Client: The target is an HTH LytTR-type domain-containing protein from Bacteroidota: MQSFFFIHLKGKFVRIDVKDIRYALSVAHHVKICVEQGTFIPHLSLKQLETILPVKSFCRVNRGTLVALNRIISFDKDEVVLKDIRFSFGDKYRKELEGKITVMLHQGGSSVKDVQSVAKKTSCAFQE

The starting design is an antibody Fv: VH: QVQLQQWGAGLLKPSETLSLTCGVYGESISGQLWSWVRQPPGKRLEWIGEINDSGYSLYHPSLKSRVTISLDMSKNQFSLNLTSVTAADTAVYFCARNSPESGFAFDPWGQGTLVTVSS VL: DIQMTQSPSFVSASVGDRVTITCRASQGINNNLAWYQQKPGKAPKLVIYAASSLQSGVPSRFSGSGSGTEFTLTISSLQPEDFATYYCQHYIHGPSFGQGTKLEIK

The predicted pose of the binder on its target:
């Protein structure tokens, strides 16, 4: 799996590192890709961008927004929160997000069942 | 040919809420990115924030606690609310479209509304 | 936050002169830079986007160059209608503007 890709901008191919992507927005016939230290605005669709990004690392949260799971700080039924930005959470996208993250549930005097965590940073992944 | 026309009250007292509206003509507000920008008298332009119709908004950190930008899809309009105003909020306020054809530079702009906060 | 610094703050020039205005960003912005012209009492007008692309309807005497942190706007032969204040702007996450350069008739 490649950790980077290139986009076409003004006659050049420009590198984007997947780890740097915070979120992407669909705007007209362009996608606004927000990274740590900048923004890229290629003539692409959000769907085209989704096809090249790691499925386990990104999630659509509404019809025009794709977020990096490791950048989510919190979420509730109405919104998804990243550093200094919030996105409305579309009902039809909730199941997809819940399927990609682990939530540790508080006991109300009961056992904790299967959980999926919010992937703020997946630093504890064990291979083998 | 996209045109922006803006309106709202231009004279406020301290602690009041600034409320401006921008009408969009010549294209649908849907699927686009819309901004408010202000310019205090004799000073540089200052971006306030941006919004779209998919649940995205972003505000300047210094204004984040007081500002709300909203869309009205039925009227093809977007608005600015800035609460708890002071004399420092005196400025000409502009709405603008973040133009994807122009690298998301602002084009076009509304005509501007002078908002004065009395002391 | 990316700070935008313009120089000079003020230019006094005659019709027909060549004028160059510089804009510096506090960190790299690639080509995410625009230039605007603003006349008193009016909204800004987009002149250059993507550092060097001329906006539709803007005369070819305007040109932009630069990338990364240093950018220029050049007007090759000033016309009477070019006397205005010029602003640069980055449009990375959280756009900001330069302080402006006022171009006045001599």
């Amino acid at each position: 799996m490649q950790s980077f890709f290139f986009i076409h901008l003004k006659g050049k191919f420009v590198r984007i590192d997947v780890k740097d992507i915070r979120y992407a927005l669909s705007v007209a016939h362009h996608v606004k890709i927000c990274v740590e230290q900048g923004t890229f605005i290629p003539h692409l669709s959000l769907k085209q961008l989704e096809t090249i990004l790691p499925v386990k690392s990104f999630c659509r949260v509404n019809r025009g927004t794709l977020v990096a799971l490791n950048r989510i700080i919190s979420f509730d039924k109405d919104e998804v929160v990243l550093k200094d930005i919030r996105f409305s959470f579309g009902d039809k996208y909730r199941k997809e997000l819940e399927g990609k993250i682990t939530v540790m549930l508080h006991q109300g005097g009961s056992s904790v069942k299967d959980v999926q965590s919010v992937a703020k940073k997946t630093s504890c992944a064990f291979q083998e | 040919q996209v045109q922006l026309q803006q309106w709202g009250a231009g004279l406020l007292k301290p602690s009041e809420t600034l409320s401006l509206t921008c009408g969009v003509y010549g294209e649908s507000i849907s699927g686009q990115l819309w901004s408010w920008v202000r310019q205090p008298p004799g000073k540089r332009l200052e971006w306030i924030g941006e919004i779209n119709d998919s649940g995205y908004s972003l505000y300047h950190p210094s204004l984040k606690s007081r500002v709300t930008i909203s869309l009205d899809m039925s009227k093809n309009q977007f608005s600015l609310n800035l609460t708890s105003v002071t004399a420092a909020d005196t400025a000409v306020y502009f709405c603008a479209r973040n133009s994807p054809e122009s690298g998301f530079a602002f084009d076009p702009w509304g005509q501007g509304t002078l908002v004065t906060v009395s002391s | 936050d990316i700070q935008m610094t313009q120089s000079p703050s003020f230019v006094s020039a005659s019709v027909g002169d060549r004028v160059t205005i510089t804009c510096r960003a506090s960190q790299g912005i690639n080509n995410n830079l625009a230039w605007y012209q603003q006349k008193p009492g009016k909204a800004p007008k987009l002149v250059i986007y993507a550092a060097s692309s001329l906006q539709s309807g803007v005369p070819s005497r305007f040109s932009g160059s630069g990338s990364g942190t240093e950018f220029t706007l050049t007007i090759s032969s000033l016309q009477p209608e070019d006397f205005a204040t010029y602003y640069c702007q980055h449009y990375i996450h959280g756009p900001s503007f330069g302080q402006g350069t006022k171009l006045e008739i001599k």

How does it sit?

Consultant: With each chain numbered sequentially, VH Y56 lies against target L25, I85 and F87, and VH F104 against target V27, K32 and I41, mostly strand residues. VH E50 and D53 form salt bridges with target K32 and R63 respectively. All structures and binding effects here are computed, not measured.

Client: Weaker or stronger: the binder with VH D53F/S54G/Y56T and VL S52T?

Consultant: Far weaker, by prediction. CDR-H2 gives up its charge partner for target R63 and its aromatic ring. Either could matter, but no reliable pose emerges to inspect.

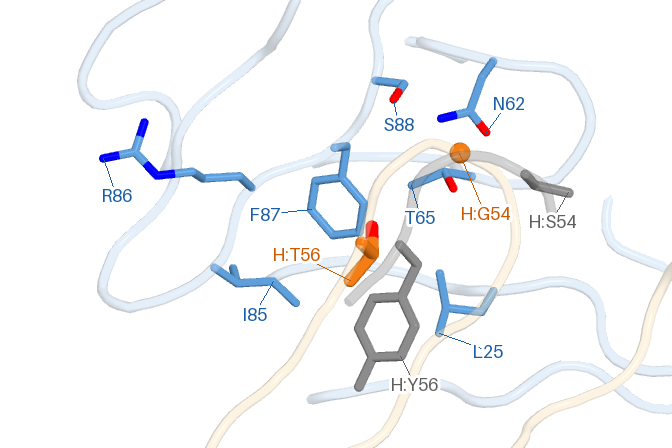
VH Y56T/S54G overlaid on the parent pose near target L25, N62 and F87, with old side chains gray, new ones orange and target residues blue. Dashes in these pictures mark polar contacts in a single prediction; a bond that most other predictions lack is treated as absent in the text.

Client: Will the target be bound less tightly after VH L33Y/Y56M and VL Q27S/S53H?

Consultant: Yes, far less tightly in the prediction, with no dependable pose. Only VH Y56 has substantial contacts beforehand, so swapping its flat ring for flexible methionine is a suspect, though unproven.

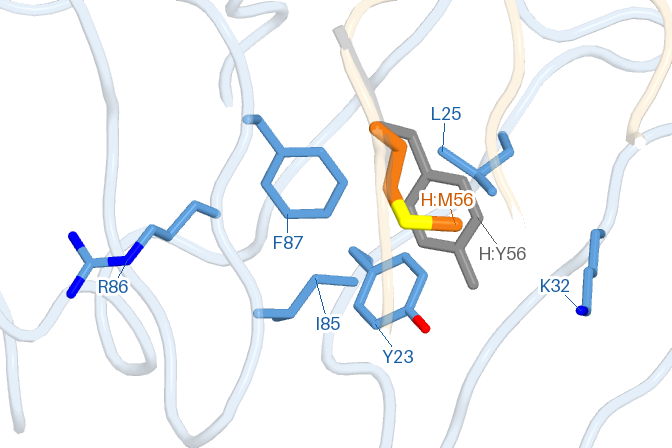
VH Y56M overlaid on the parent pose near target L25, I85 and F87.

Client: Is the VH G55N variant a weaker or stronger partner?

Consultant: Much weaker, it appears computationally. This CDR-H2 glycine forms a backbone hydrogen bond with target S88. The variant's placement is uncertain, but a side chain may crowd that close approach or disturb the turn.

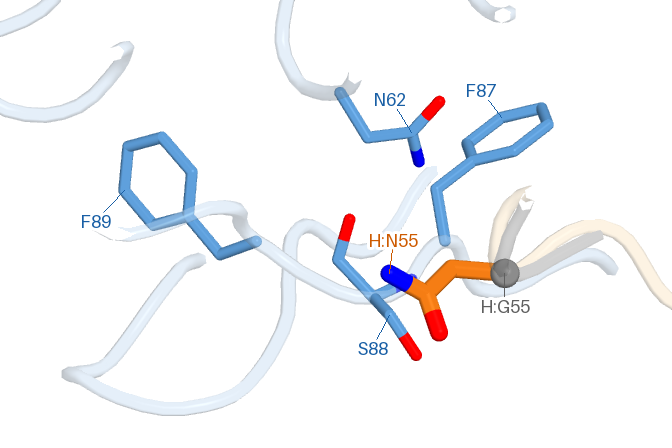
VH G55N overlaid on the parent pose near target N62, F87 and S88.

Client: Tell me whether VH S30K/D53S/S57N/F104K gains or loses affinity.

Consultant: It loses predicted affinity heavily and finds no convincing pose. The acid facing target R63 goes, and lysine replaces a CDR-H3 ring beside target K32, possibly causing repulsion.

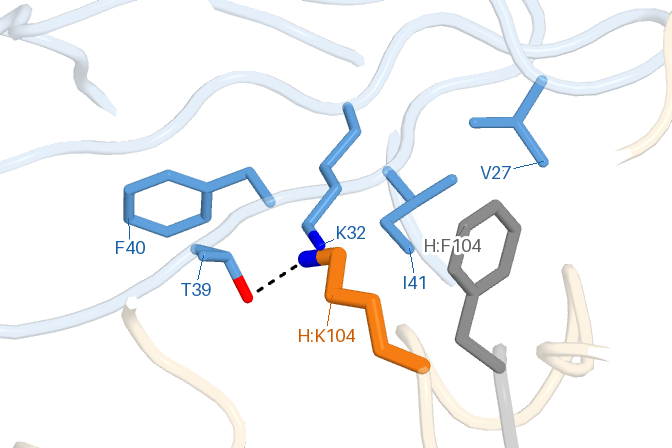
VH F104K with target V27, K32 and I41.

Client: For binding, is VL Y91E an upgrade or a downgrade?

Consultant: A predicted upgrade, so it becomes the parent sequence, on which substitutions now build. In CDR-L3, tyrosine grazes target T39; glutamate also brushes target K32, whose positive charge may suit it. VL N32 and S53 gain hydrogen bonds to target T39 and K10 respectively.

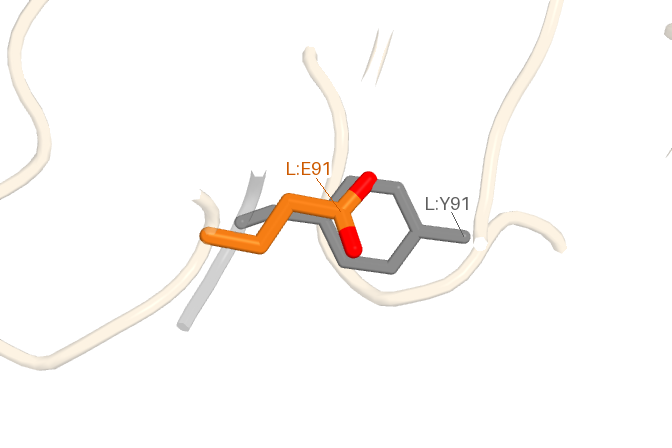
VL Y91E, with no target residue near enough to draw.

Client: Describe the binding consequence of VH Y56V with VL I29N/N32T/I92Y.

Consultant: Decline, predicted to be steep. Valine may cover the target's hydrophobic patch poorly, and VL N32's hydrogen bonds to target T39 are at risk. Without a trustworthy pose, the cause stays open.

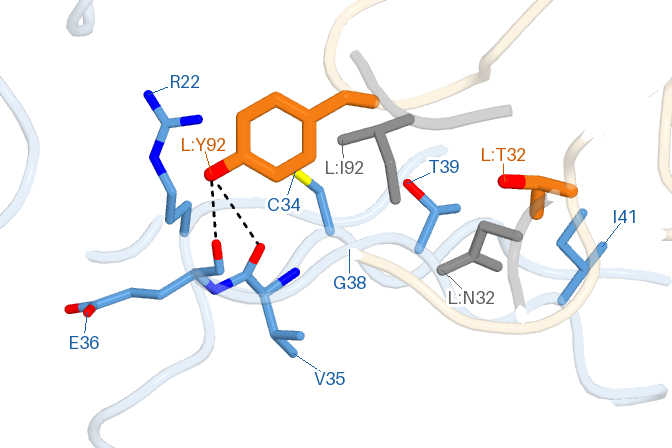
VL I92Y/N32T with target G38 and T39.

Client: Weaker or stronger with VH N52T/P100V?

Consultant: Weaker, as modelled. In CDR-H3, valine keeps proline's contact with target H30 and adds A28, while VH position 52 remains peripheral. However, VH S54 loses its backbone hydrogen bond to target N62, perhaps through a loop shift.

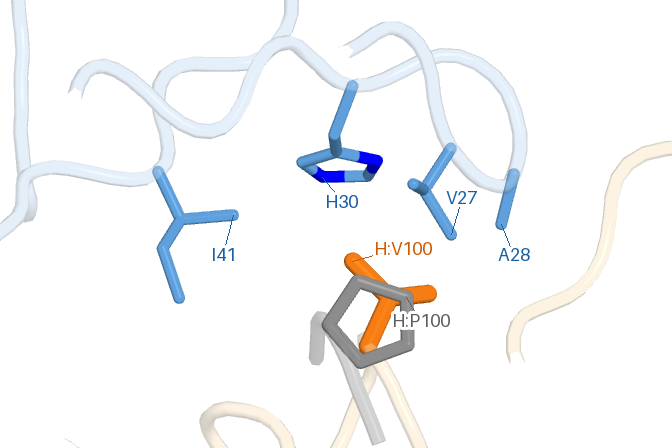
VH P100V with target A28 and H30.

Client: Will binding be less tight after VH Q32N/S57G and VL I29V/I92F?

Consultant: Yes, it is predicted to be far looser, with no credible pose. VL I92 rests on target G38, where phenylalanine might be too bulky. The other positions make only glancing contacts that explain little.

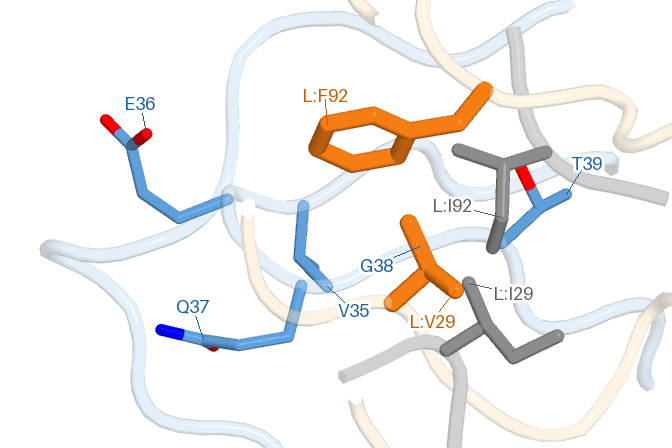
VL I92F/I29V with target Q37 and G38.

Client: Is VH S54Y/L58A/G103Q with VL E91L a weaker or stronger partner?

Consultant: Weaker, the predictions suggest. VH Y54 adds packing on target G64, VH Q103 settles against target I41, and salt bridges form elsewhere. But VH A58 no longer reaches target I85, VL N32 loses its hydrogen bonds to target T39, and the VL acid near target K32 disappears. Those losses seem to dominate.

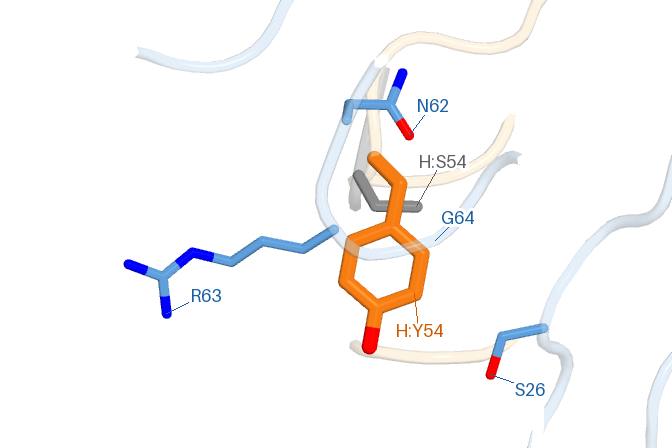
VH S54Y with target N62, R63 and G64.

Client: Tell me whether VH S54Q/Y56F/N98F/F106L gains or loses affinity.

Consultant: It gains predicted affinity and becomes the parent sequence. In CDR-H3, VH N98 has no lasting contact, whereas phenylalanine covers target V27, K32 and I41, plausibly burying nonpolar surface. VH F56 keeps tyrosine's contacts and adds target Y23, so the hydroxyl looks dispensable. VH Q54 retains the backbone bond to target N62, and VH L106 stays off the interface. This design alone cannot apportion credit.

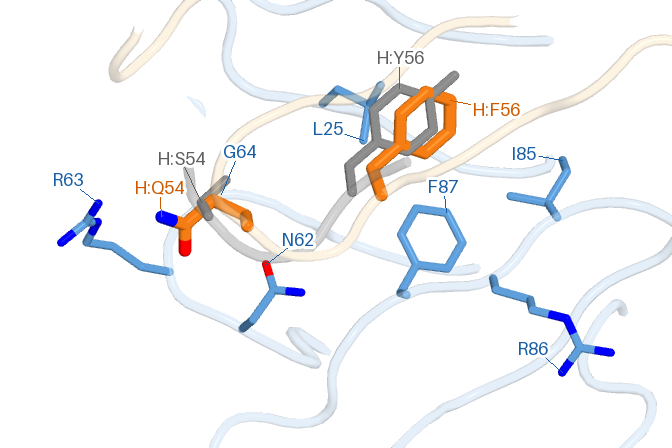
VH Y56F/S54Q with target L25, N62, I85 and F87.

Client: Is VH S57R/F104G an upgrade or a downgrade?

Consultant: A computed upgrade, and the new parent sequence. VH R57 forms a backbone-to-backbone hydrogen bond with target R86, which serine only skims. VH G104 gives up most contact with target I41, perhaps affordably because VH F98 covers it. VH L33 also gains packing against target L25.

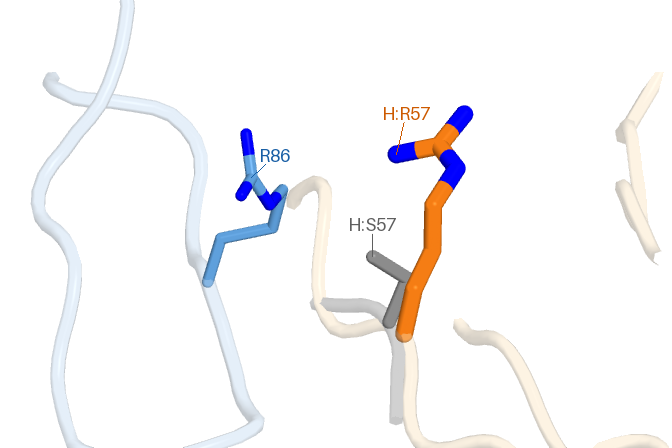
VH S57R with target R86.

Client: What is the binding consequence of VH F98N?

Consultant: Decline, by prediction. Asparagine abandons the contacts with target V27, K32 and I41, and the salt bridge VL E91 now makes with target K32 goes too. This lone reversion supports a role for the ring itself.

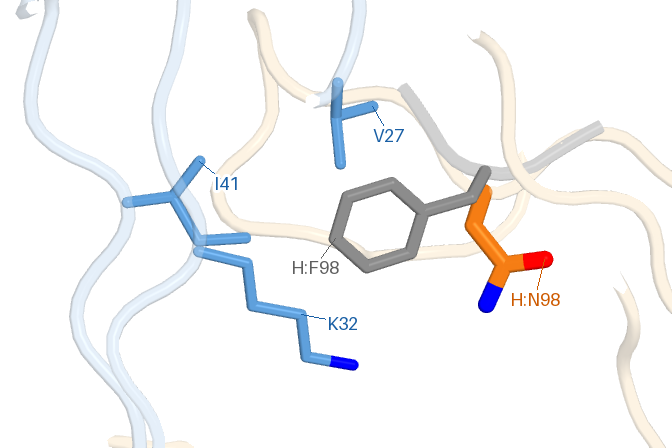
VH F98N with target V27, K32 and I41.

Client: Weaker or stronger: the binder with VH P100R?

Consultant: Far weaker, as computed. Arginine keeps proline's contacts with target V27 and H30 and adds A28, while VL N30 loses a hydrogen bond to target T39. That hardly explains so large a drop; proline's rigidity may help shape CDR-H3.

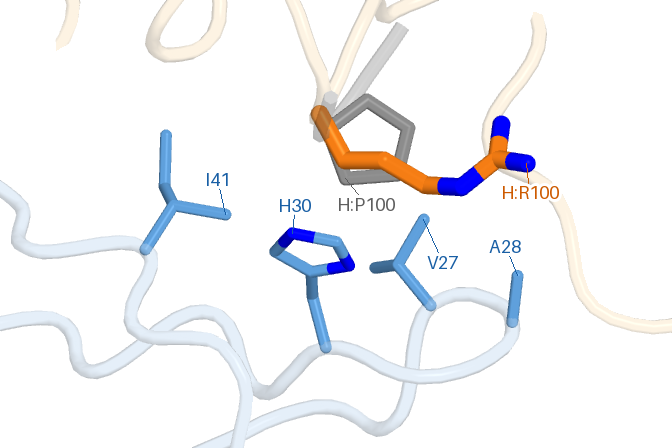
VH P100R with target V27, A28 and H30.

Client: Will the target be bound less tightly after VH Q54N/F56Y/R57S/F98N?

Consultant: Yes, predicted binding is much looser. Besides losing the VH F98 packing, the binder sheds CDR-H2 hydrogen bonds to target R63, R86 and S88, and contact with target Y23. The drop exceeds that for VH F98N alone, suggesting the CDR-H2 substitutions collectively add to it.

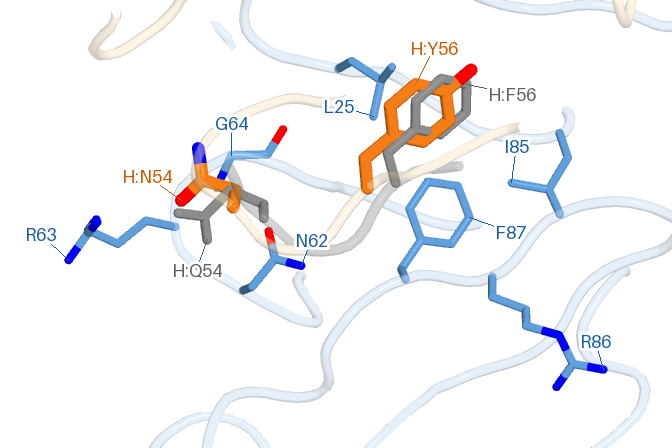
VH F56Y/Q54N with target L25, N62, G64 and F87.

Client: Is the VH E50Y variant a weaker or stronger partner?

Consultant: Apparently neither, in the prediction, so the parent sequence stays. Tyrosine makes no steady contact in place of this CDR-H2 salt bridge to target K32, and the VH R57 backbone bond and VH L33 packing on target L25 also go. The contacts don't explain this tolerance, though VL E91 may suffice as the lysine's partner.

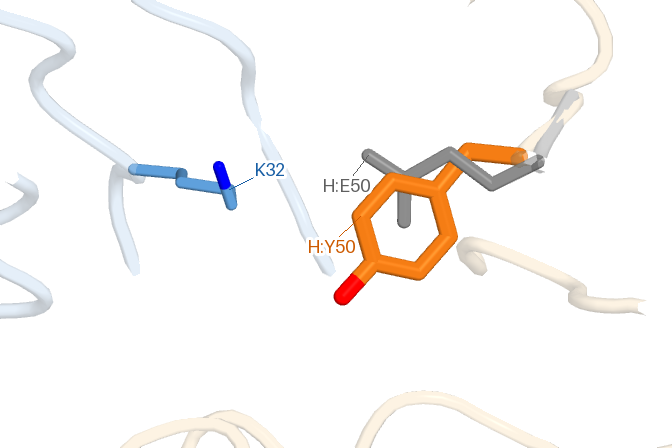
VH E50Y with target K32.

Client: Which design is best overall?

Consultant: The one carrying VH S54Q/Y56F/S57R/N98F/F104G/F106L and VL Y91E. It is predicted to bind far better than the start, with a confidently modelled interface: VH: QVQLQQWGAGLLKPSETLSLTCGVYGESISGQLWSWVRQPPGKRLEWIGEINDQGFRLYHPSLKSRVTISLDMSKNQFSLNLTSVTAADTAVYFCARFSPESGGALDPWGQGTLVTVSS VL: DIQMTQSPSFVSASVGDRVTITCRASQGINNNLAWYQQKPGKAPKLVIYAASSLQSGVPSRFSGSGSGTEFTLTISSLQPEDFATYYCQHEIHGPSFGQGTKLEIK

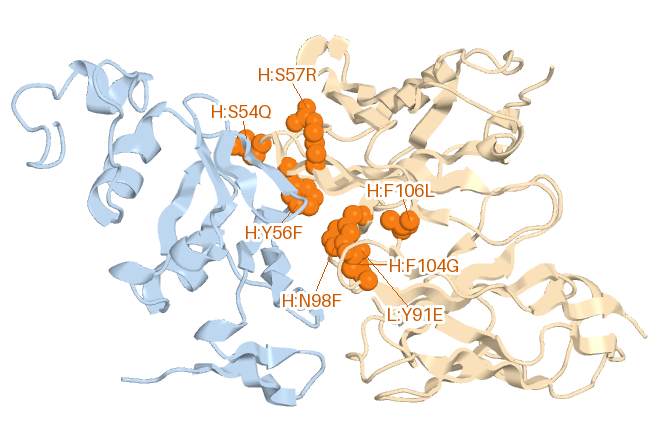
The final complex, target pale blue and binder pale orange, with side chains that differ from the start as orange spheres.

Client: What does this target want from a binder?

Consultant: The predictions favor aromatic rings on two patches: VH F56 on target Y23, L25, I85 and F87, and VH F98 on target V27, K32 and I41. They also favor an acid near target K32, with VL E91 helpful and VH E50 replaceable. Around these lie hydrogen bonds to the target's backbone, from VH G31, Q54 and R57 and VL N30 and N32.

They favor keeping glycine at VH 55 and proline at VH 100, and avoiding asparagine and arginine there respectively. Nonaromatic residues at VH 56 also look risky, although each comes with other substitutions. Extra contacts alone do not ensure better predicted binding, particularly when existing hydrogen bonds are lost.